The target is a DUF4259 domain-containing protein from Longimicrobium sp.

Target sequence: MGAWGAGSFDNDDAVDWLADLEHARDLAPIDAAFATVTGEGEPGEPEASVAIAAAEVVAAIDGRPLADLPGEIVDWMASARLQPDPGLTERARAAVQRVRSSSGLKVLWGEGDPAEWYGHIDDLLGRLG

Starting nanobody, numbered sequentially along the chain: QVQLQESGGGLVQPGGSLRLSCAASGRTVSDAIVSWFRQAPGKEREFVAVAIGPNDNTFYADSVQGRFTVSRDDAKNTVYLQMNSLKPEDTAVYYCAILVKNDDGPGRQYWGQGTQVTVSA

Co-folded model of the target and the binder:
């Protein structure tokens, strides 16, 4: 398991989490993902990767999806009873900001050319609003 | 390939009604996520309403709940936004958007050009 790019779904943790999301009928997996990165201690790479994926789902719910959104998210949105929720969007933004400022993902991508990763993260933050 | 065309905007007095239409081509709306957004001058685009897939699940922003209704005519491949009890605060360009995927491909979102709604005395 690992990562093959700096994009939000270019890693096994995000892709594995999508499988869990597909089975959910509510927002619980999304809020759980945010909770793992907003508590005490620096989030690890897996928790940070999942939080970014969950934030991409919130952006999609808000009508501002990633340009090539994983089809699993579209299927889940079509089957679940969901609507935009400003409170959820605020929690998503906070989680992404935490991952951006202090996380195993920041460490991972900071050693190479971090501009690509920060570009993805800042694009996501803009879409959250 | 997917194209959306909004219509039905215009000038209306407070308390009045308008019905917006979003006609789709290149993709059926019956199994898609079709949303309405609006953007007032100087503000960010905001969610108004969504109609999700074949079960006709609809959801609304708090600011329009009880006044706006989304409906669908699958035979015409068209989604509607019925706007009642209009207020000056509803003045905006209204956009429809459709989120779809082809087979096992990625989801893509498509936007209409927008239709102006102006609520003024």
């Amino acid at each position: 398991m690992g990562a093959w790019g700096a994009g939000s779904f270019d890693n096994d943790d995000a892709v594995d989490w999508l499988a869990d999301l597909e089975h959910a009928r509510d927002l619980a997996p999304i809020d759980a993902a945010f909770a793992t990165v907003t508590g005490e201690g620096e989030p690890g790479e897996p928790e940070a990767s999942v939080a970014i994926a969950a934030a991409e789902v919130v952006a999609a719910i808000d009508g501002r999806p990633l340009a090539d959104l994983p089809g699993e998210i579209v299927d889940w949105m079509a089957s679940a009873r969901l609507q935009p929720d400003p409170g959820l969007t605020e929690r998503a933004r906070a989680a992404v900001q935490r991952v951006r400022s202090s996380s195993g993902l920041k460490v991972l991508w900071g050693e190479g050319d971090p501009a690509e990763w920060y570009g993805h993260i800042d694009d996501l933050l803009g879409r959250l609003g | 390939q997917v194209q959306l065309q909004e219509s039905g905007g215009g000038l209306v007095q407070p308390g009045g009604s308008l019905r917006l239409s979003c006609a789709a081509s290149g993709r059926t709306v019956s199994d898609a996520i079709v949303s309405w957004f609006r953007q007032a001058p100087g503000k960010e685009r905001e969610f108004v309403a969504v109609a999700i897939g074949p079960n006709d699940n609809t959801f609304y922003a708090d600011s329009v709940q009880g006044r706006f209704t989304v409906s669908r005519d699958d035979a015409k491949n068209t989604v509607y936004l019925q706007m009642n009890s209009l207020k000056p605060e509803d003045t905006a360009v209204y956009y429809c958007a459709i989120l779809v995927k082809n087979d096992d491909g990625p989801g893509r979102q498509y936007w209409g050009q927008g239709t102006q709604v102006t609520v003024s005395a």

All structures and binding effects here are predictions from computer-modelled interfaces, not measurements.

## Arg108→Gly

Arg108→Gly is predicted to be very harmful to binding. In the starting design, our first reference, this CDR3 arginine forms a salt bridge with the target's Asp68. Glycine has no side chain to offer the aspartate and may also loosen the loop, either of which could explain why the mutant finds no reliable binding position.

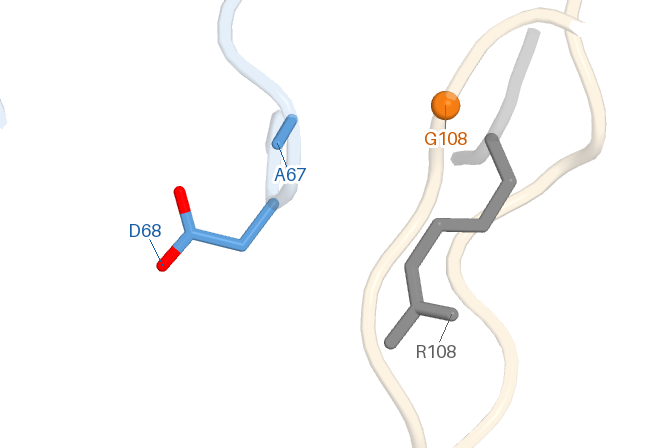
Arg108→Gly beside target Ala67 and Asp68, with the old side chain in gray, the new one in orange and target residues in blue. Each close-up shows one of several predicted models, with close polar atoms joined by dashes; the description keeps to bonds found in a majority of the models.

## Phe59→Gln and Gly107→Trp

Versus the reference, the Phe59→Gln, Gly107→Trp mutant is predicted to be a far weaker binder. Phe59 in CDR2 rests against target Arg81, Leu82 and Gln83, while Gly107 in CDR3 makes a backbone-to-backbone hydrogen bond with target Leu69. The mutant has no convincing docked structure. Lost aromatic packing or new bulk near the target's backbone could be responsible.

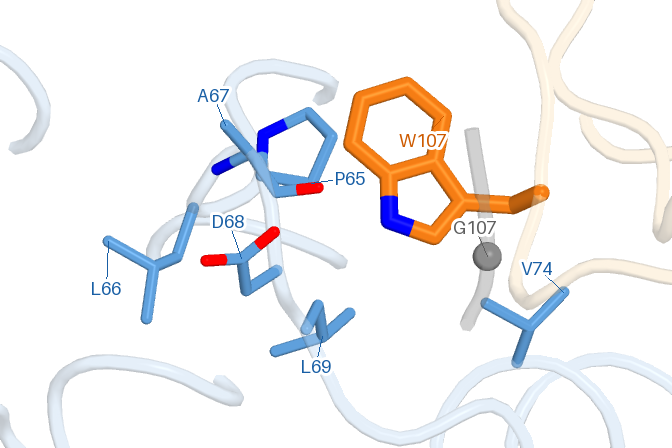
Gly107→Trp beside target residues Pro65 through Leu69 and Val74.

## Ile33→Tyr and Gly107→Leu

With Ile33→Tyr and Gly107→Leu, the modelled interface binds worse. Ile33 in CDR1 touches target Met77 and Ala78; tyrosine keeps Met77 and hydrogen-bonds to the backbone of Ala60 and Gly63. Leu107 adds packing, but its backbone pairs with target Ala67 instead of Leu69. The nanobody shifts, perhaps to accommodate the larger side chains, and its Leu99 loses contact with target Met77.

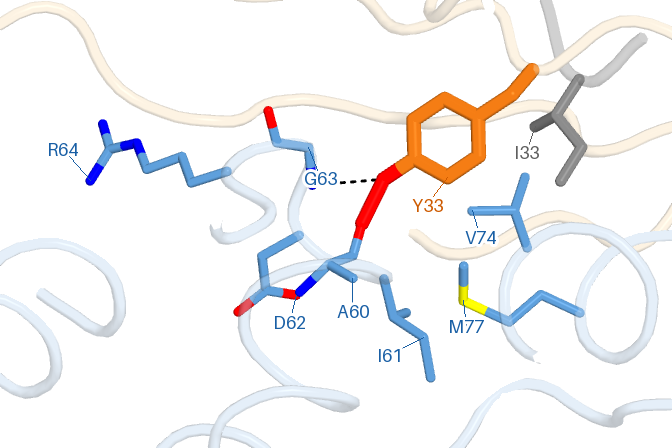
Ile33→Tyr with target Ala60, Gly63, Met77 and their neighbors.

## Leu99→Arg and Arg108→Ser

Consider Leu99→Arg with Arg108→Ser. The pair is expected to hurt binding badly. Leu99 in CDR3 lies on a greasy patch of target Leu69, Val74 and Met77, an awkward place for a charge, and serine is probably too short to replace Arg108 at target Asp68. No dependable binding mode emerges, and either mutation could be the cause.

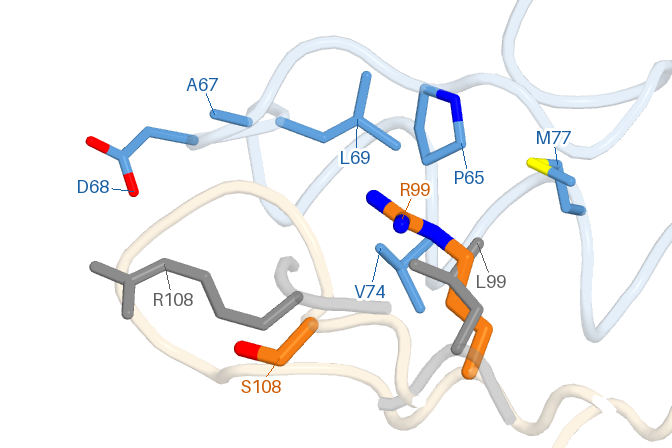
Leu99→Arg and Arg108→Ser, laid onto the reference pose near target Asp68, Leu69, Val74 and Met77.

## Val29→Ile and Asn57→Tyr

Val29→Ile with Asn57→Tyr is predicted to benefit binding. Position 29 in CDR1 makes no lasting target contact before or after. In CDR2, Asn57 only grazes target Arg81, whereas tyrosine spreads its ring across Ile61, Leu82 and Gln83. Nearby contacts rearrange: the binder's Asn55 gains a hydrogen bond to the backbone of target Ala80, and Phe59 leaves target Leu82. The new aromatic packing is the likelier explanation, though it is not tested alone. This mutant becomes the reference.

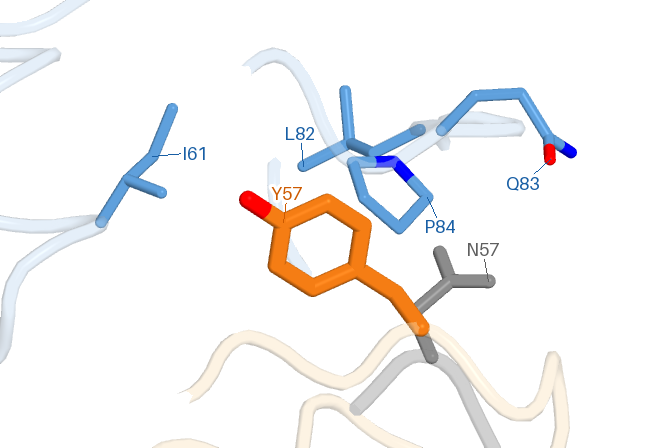
Asn57→Tyr against target Ile61, Leu82, Gln83 and Pro84, with the old binder laid onto the new pose.

## Pro106→Lys

Against the new reference, the Pro106→Lys mutant is expected to be the stronger binder. Both residues lean on target Asp68, but the neighboring Gly105 now forms a backbone hydrogen bond with target Gly71. Removing proline's constraint may let CDR3 settle closer, and a positive charge should suit this acidic surface, although lysine shows no salt bridge. Lys106 is carried forward.

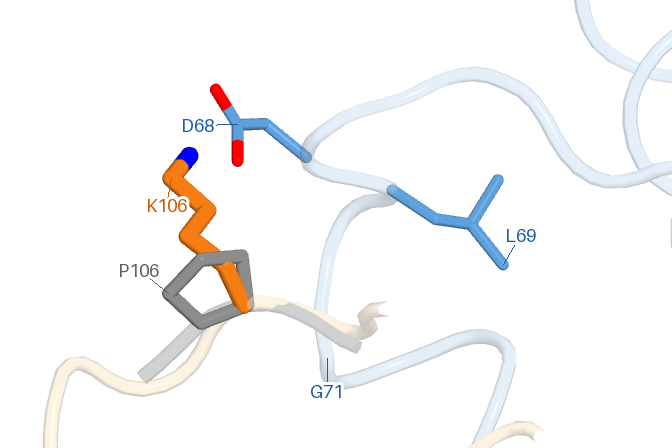
Pro106→Lys near target Asp68, Leu69 and Gly71.

## Phe59→Trp and Leu99→Ser

The interface carrying Phe59→Trp and Leu99→Ser is computed to bind much worse. In the reference, Phe59 now sits on target Pro86, and Leu99 on Pro65 and Val74. Tryptophan may crowd the first site while serine strips hydrophobic cover from the second. With no trustworthy placement for the mutant, the two effects cannot be separated.

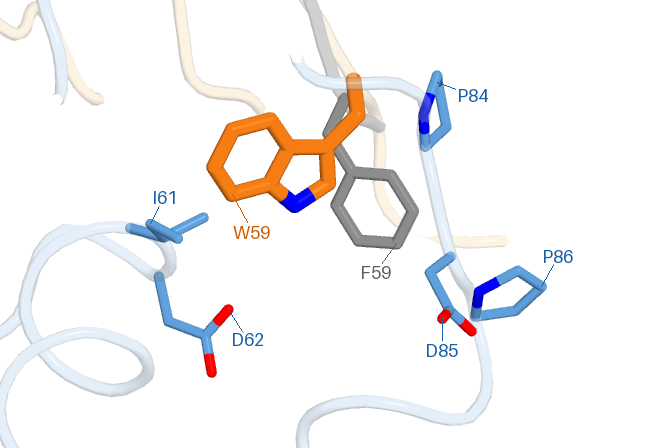
Phe59→Trp, laid onto the reference pose near target Ile61, Asp62 and Pro84 through Pro86.

## Ile33→Thr and Tyr57→Phe

Take Ile33→Thr with Tyr57→Phe. Together they leave predicted binding about the same. Threonine still touches target Met77, and phenylalanine retains Leu82, Gln83 and Pro84 while losing Ile61. This suggests that the ring at 57 matters more than its hydroxyl, though added packing elsewhere, such as binder Ile52 on target Leu82, may compensate. Neither mutation is kept.

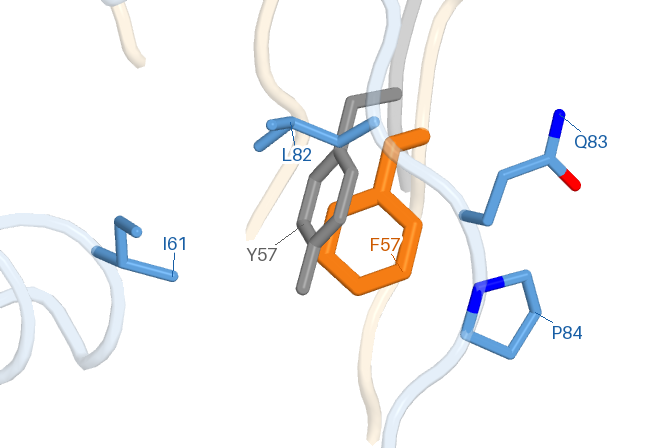
Tyr57→Phe beside target Ile61, Leu82, Gln83 and Pro84.

## Gly107→Ala and Arg108→Glu

Gly107→Ala with Arg108→Glu is predicted to be harmful to binding. Alanine preserves the backbone bond to target Leu69 and adds packing there. Glutamate, however, gives up the salt bridge to target Asp68 and finds no stable partner, as might be expected of like charges. The binder's Gln109 also loses its hydrogen bond to target Gly63. Charge reversal is a plausible cause, but alanine may contribute.

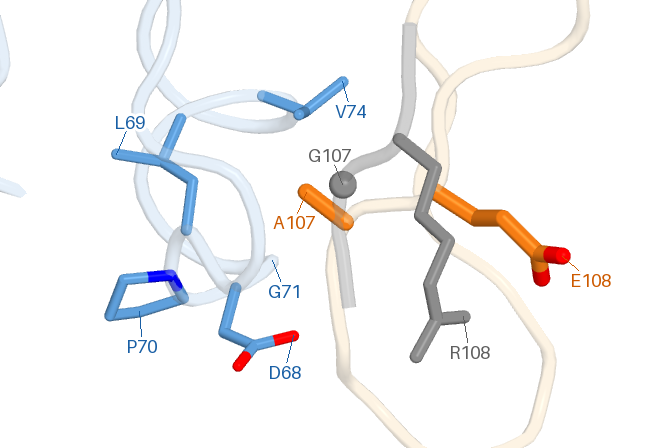
Gly107→Ala and Arg108→Glu near target Asp68, Leu69, Gly71 and Val74.

## Ile33→Leu and Thr58→Lys

Compared with the reference, the Ile33→Leu, Thr58→Lys mutant is predicted to be the stronger binder. Leucine keeps isoleucine's contact with target Met77 and also reaches Ile61, so its different branching may fit this hydrophobic spot better. Position 58 in CDR2 only brushes target Pro84 either way, though lysine could help through long-range attraction to the acidic target. Both mutations enter the reference.

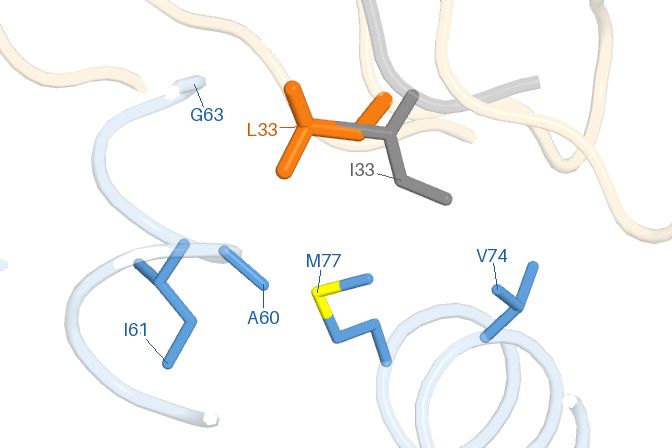
Ile33→Leu among target Ala60, Ile61, Gly63, Val74 and Met77.

## Val50→Asp and Gln109→Met

With Val50→Asp and Gln109→Met, the modelled interface binds far worse. Val50 in CDR2 hardly meets target Ile61; aspartate hydrogen-bonds to the Gly63 backbone but brings negative charge near the target's Asp62. In CDR3, methionine keeps Gln109's packing on target Pro65 but loses its hydrogen bond to Gly63. The binder's Asn55 also loses its bonds to the backbone of target Met77 and Ala80, so the disruption seems to spread.

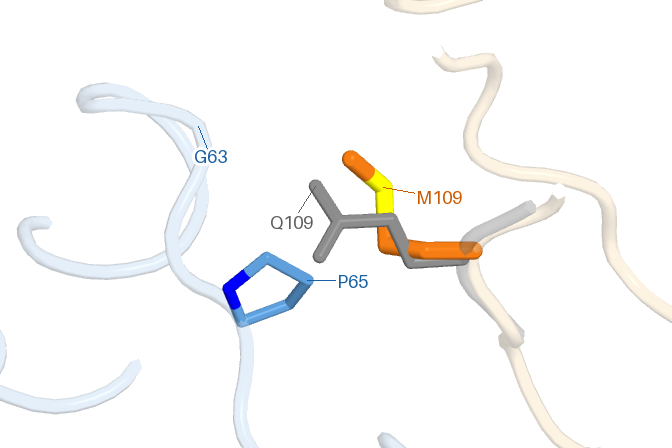
Gln109→Met next to target Gly63 and Pro65.

## Gly107→Leu

Now consider Gly107→Leu on its own. It severely hurts predicted binding, leaving no credible docked arrangement. Glycine's backbone bond to target Leu69 requires a close approach, which a bulky side chain probably obstructs. Glycine may also permit a loop shape that leucine resists.

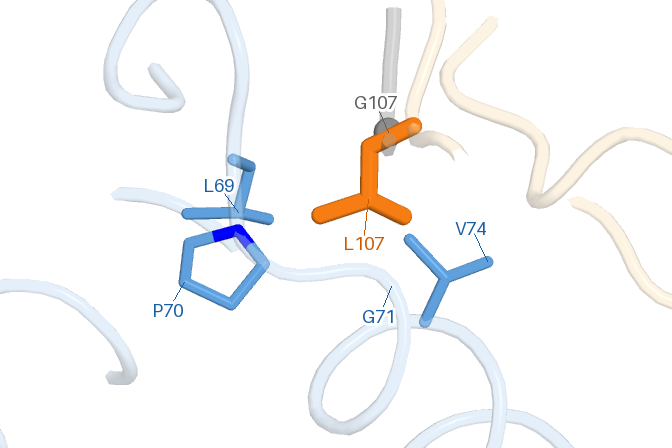
Gly107→Leu, laid onto the reference pose by target Leu69, Pro70, Gly71 and Val74.

## Ile52→His

For binding to the target, Ile52→His is predicted to be detrimental. Ile52 in CDR2 rests on target Met77. Histidine keeps that contact, hydrogen-bonds to the Met77 backbone and touches Ala78, so the contacts alone don't explain the loss. Perhaps burying a polar ring here costs more than the bond repays.

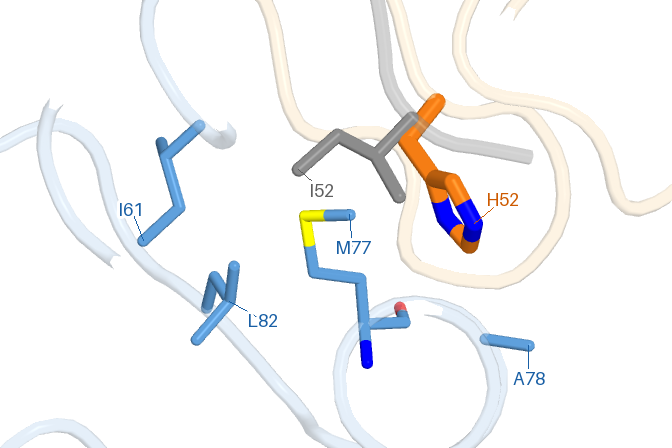
Ile52→His near target Ile61, Met77, Ala78 and Leu82.

## Gly107→Val

Next to the reference, the Gly107→Val mutant is expected to be a much weaker binder. Valine packs against target Leu69 and Val74, but the backbone bond to Leu69 disappears. The binder's Lys106 and Arg108 both lose target Asp68, and its Leu33 loses target Ile61. The branched side chain seems to pry the loop out of position.

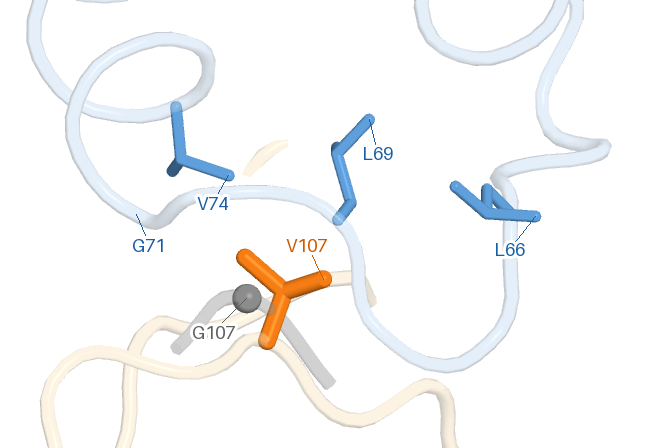
Gly107→Val among target Leu66, Leu69, Gly71 and Val74.

## Arg108→Asn

With Arg108→Asn, the interface is computed to bind about as well as before. Asparagine replaces the salt bridge with hydrogen bonds to both the side chain and backbone of target Asp68. Given the glycine result, engaging Asp68 appears to matter more than carrying a positive charge. The reference keeps arginine.

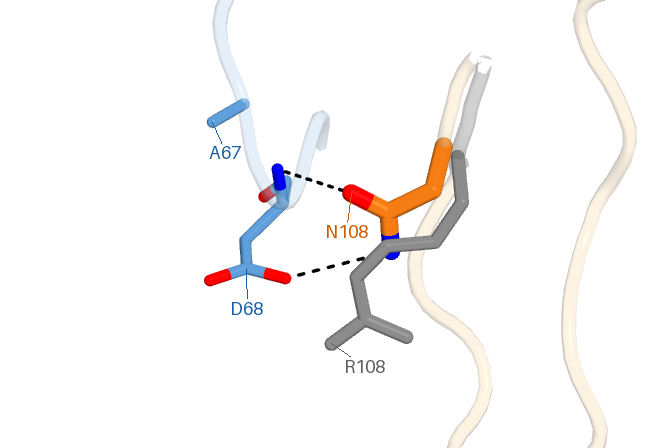
Arg108→Asn beside target Ala67 and Asp68.

## What this target wants

The best design carries Val29→Ile, Ile33→Leu, Asn57→Tyr, Thr58→Lys and Pro106→Lys. It has a confidently modelled interface and is predicted to bind far better than the starting nanobody.

Final sequence: QVQLQESGGGLVQPGGSLRLSCAASGRTISDALVSWFRQAPGKEREFVAVAIGPNDYKFYADSVQGRFTVSRDDAKNTVYLQMNSLKPEDTAVYYCAILVKNDDGKGRQYWGQGTQVTVSA

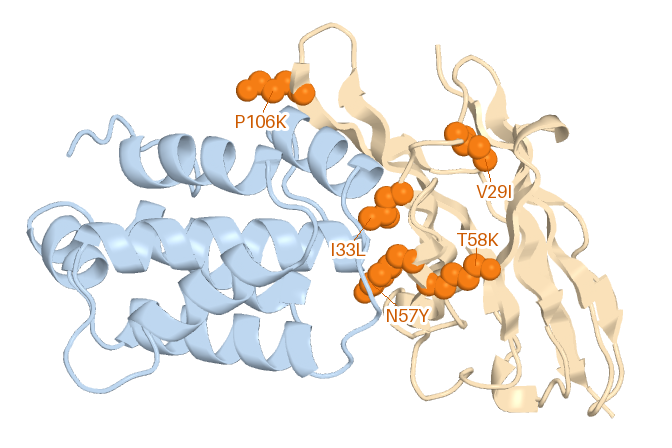
The final complex, with the target in pale blue, the binder in pale orange and side chains that differ from the start as orange spheres.

The predictions favor a CDR3 that lies backbone to backbone with the target, using Gly107 against Leu69 and Gly105 against Gly71, with lysine rather than proline between them. Binder position 108 needs a polar partner for target Asp68, either arginine or asparagine. The binder's Lys101 salt bridge to target Asp75 and its framework Phe37 packing on Gly63 and Arg64 are also present, though neither position is tested.

Elsewhere, the models favor hydrophobic cover: Leu33 and Ile52 at target Met77, and an aromatic ring at 57 over target Leu82 through Pro84. The binder's Phe59, Leu99, Val50 and Gln109 look worth keeping, although they are changed only in pairs.

The predictions argue against bulk at binder position 107, glycine at 108 and histidine at 52, and more tentatively against acidic residues near target Asp62 or Asp68. Extra contacts are not enough when they displace the backbone hydrogen bonds that appear to hold the loops in place.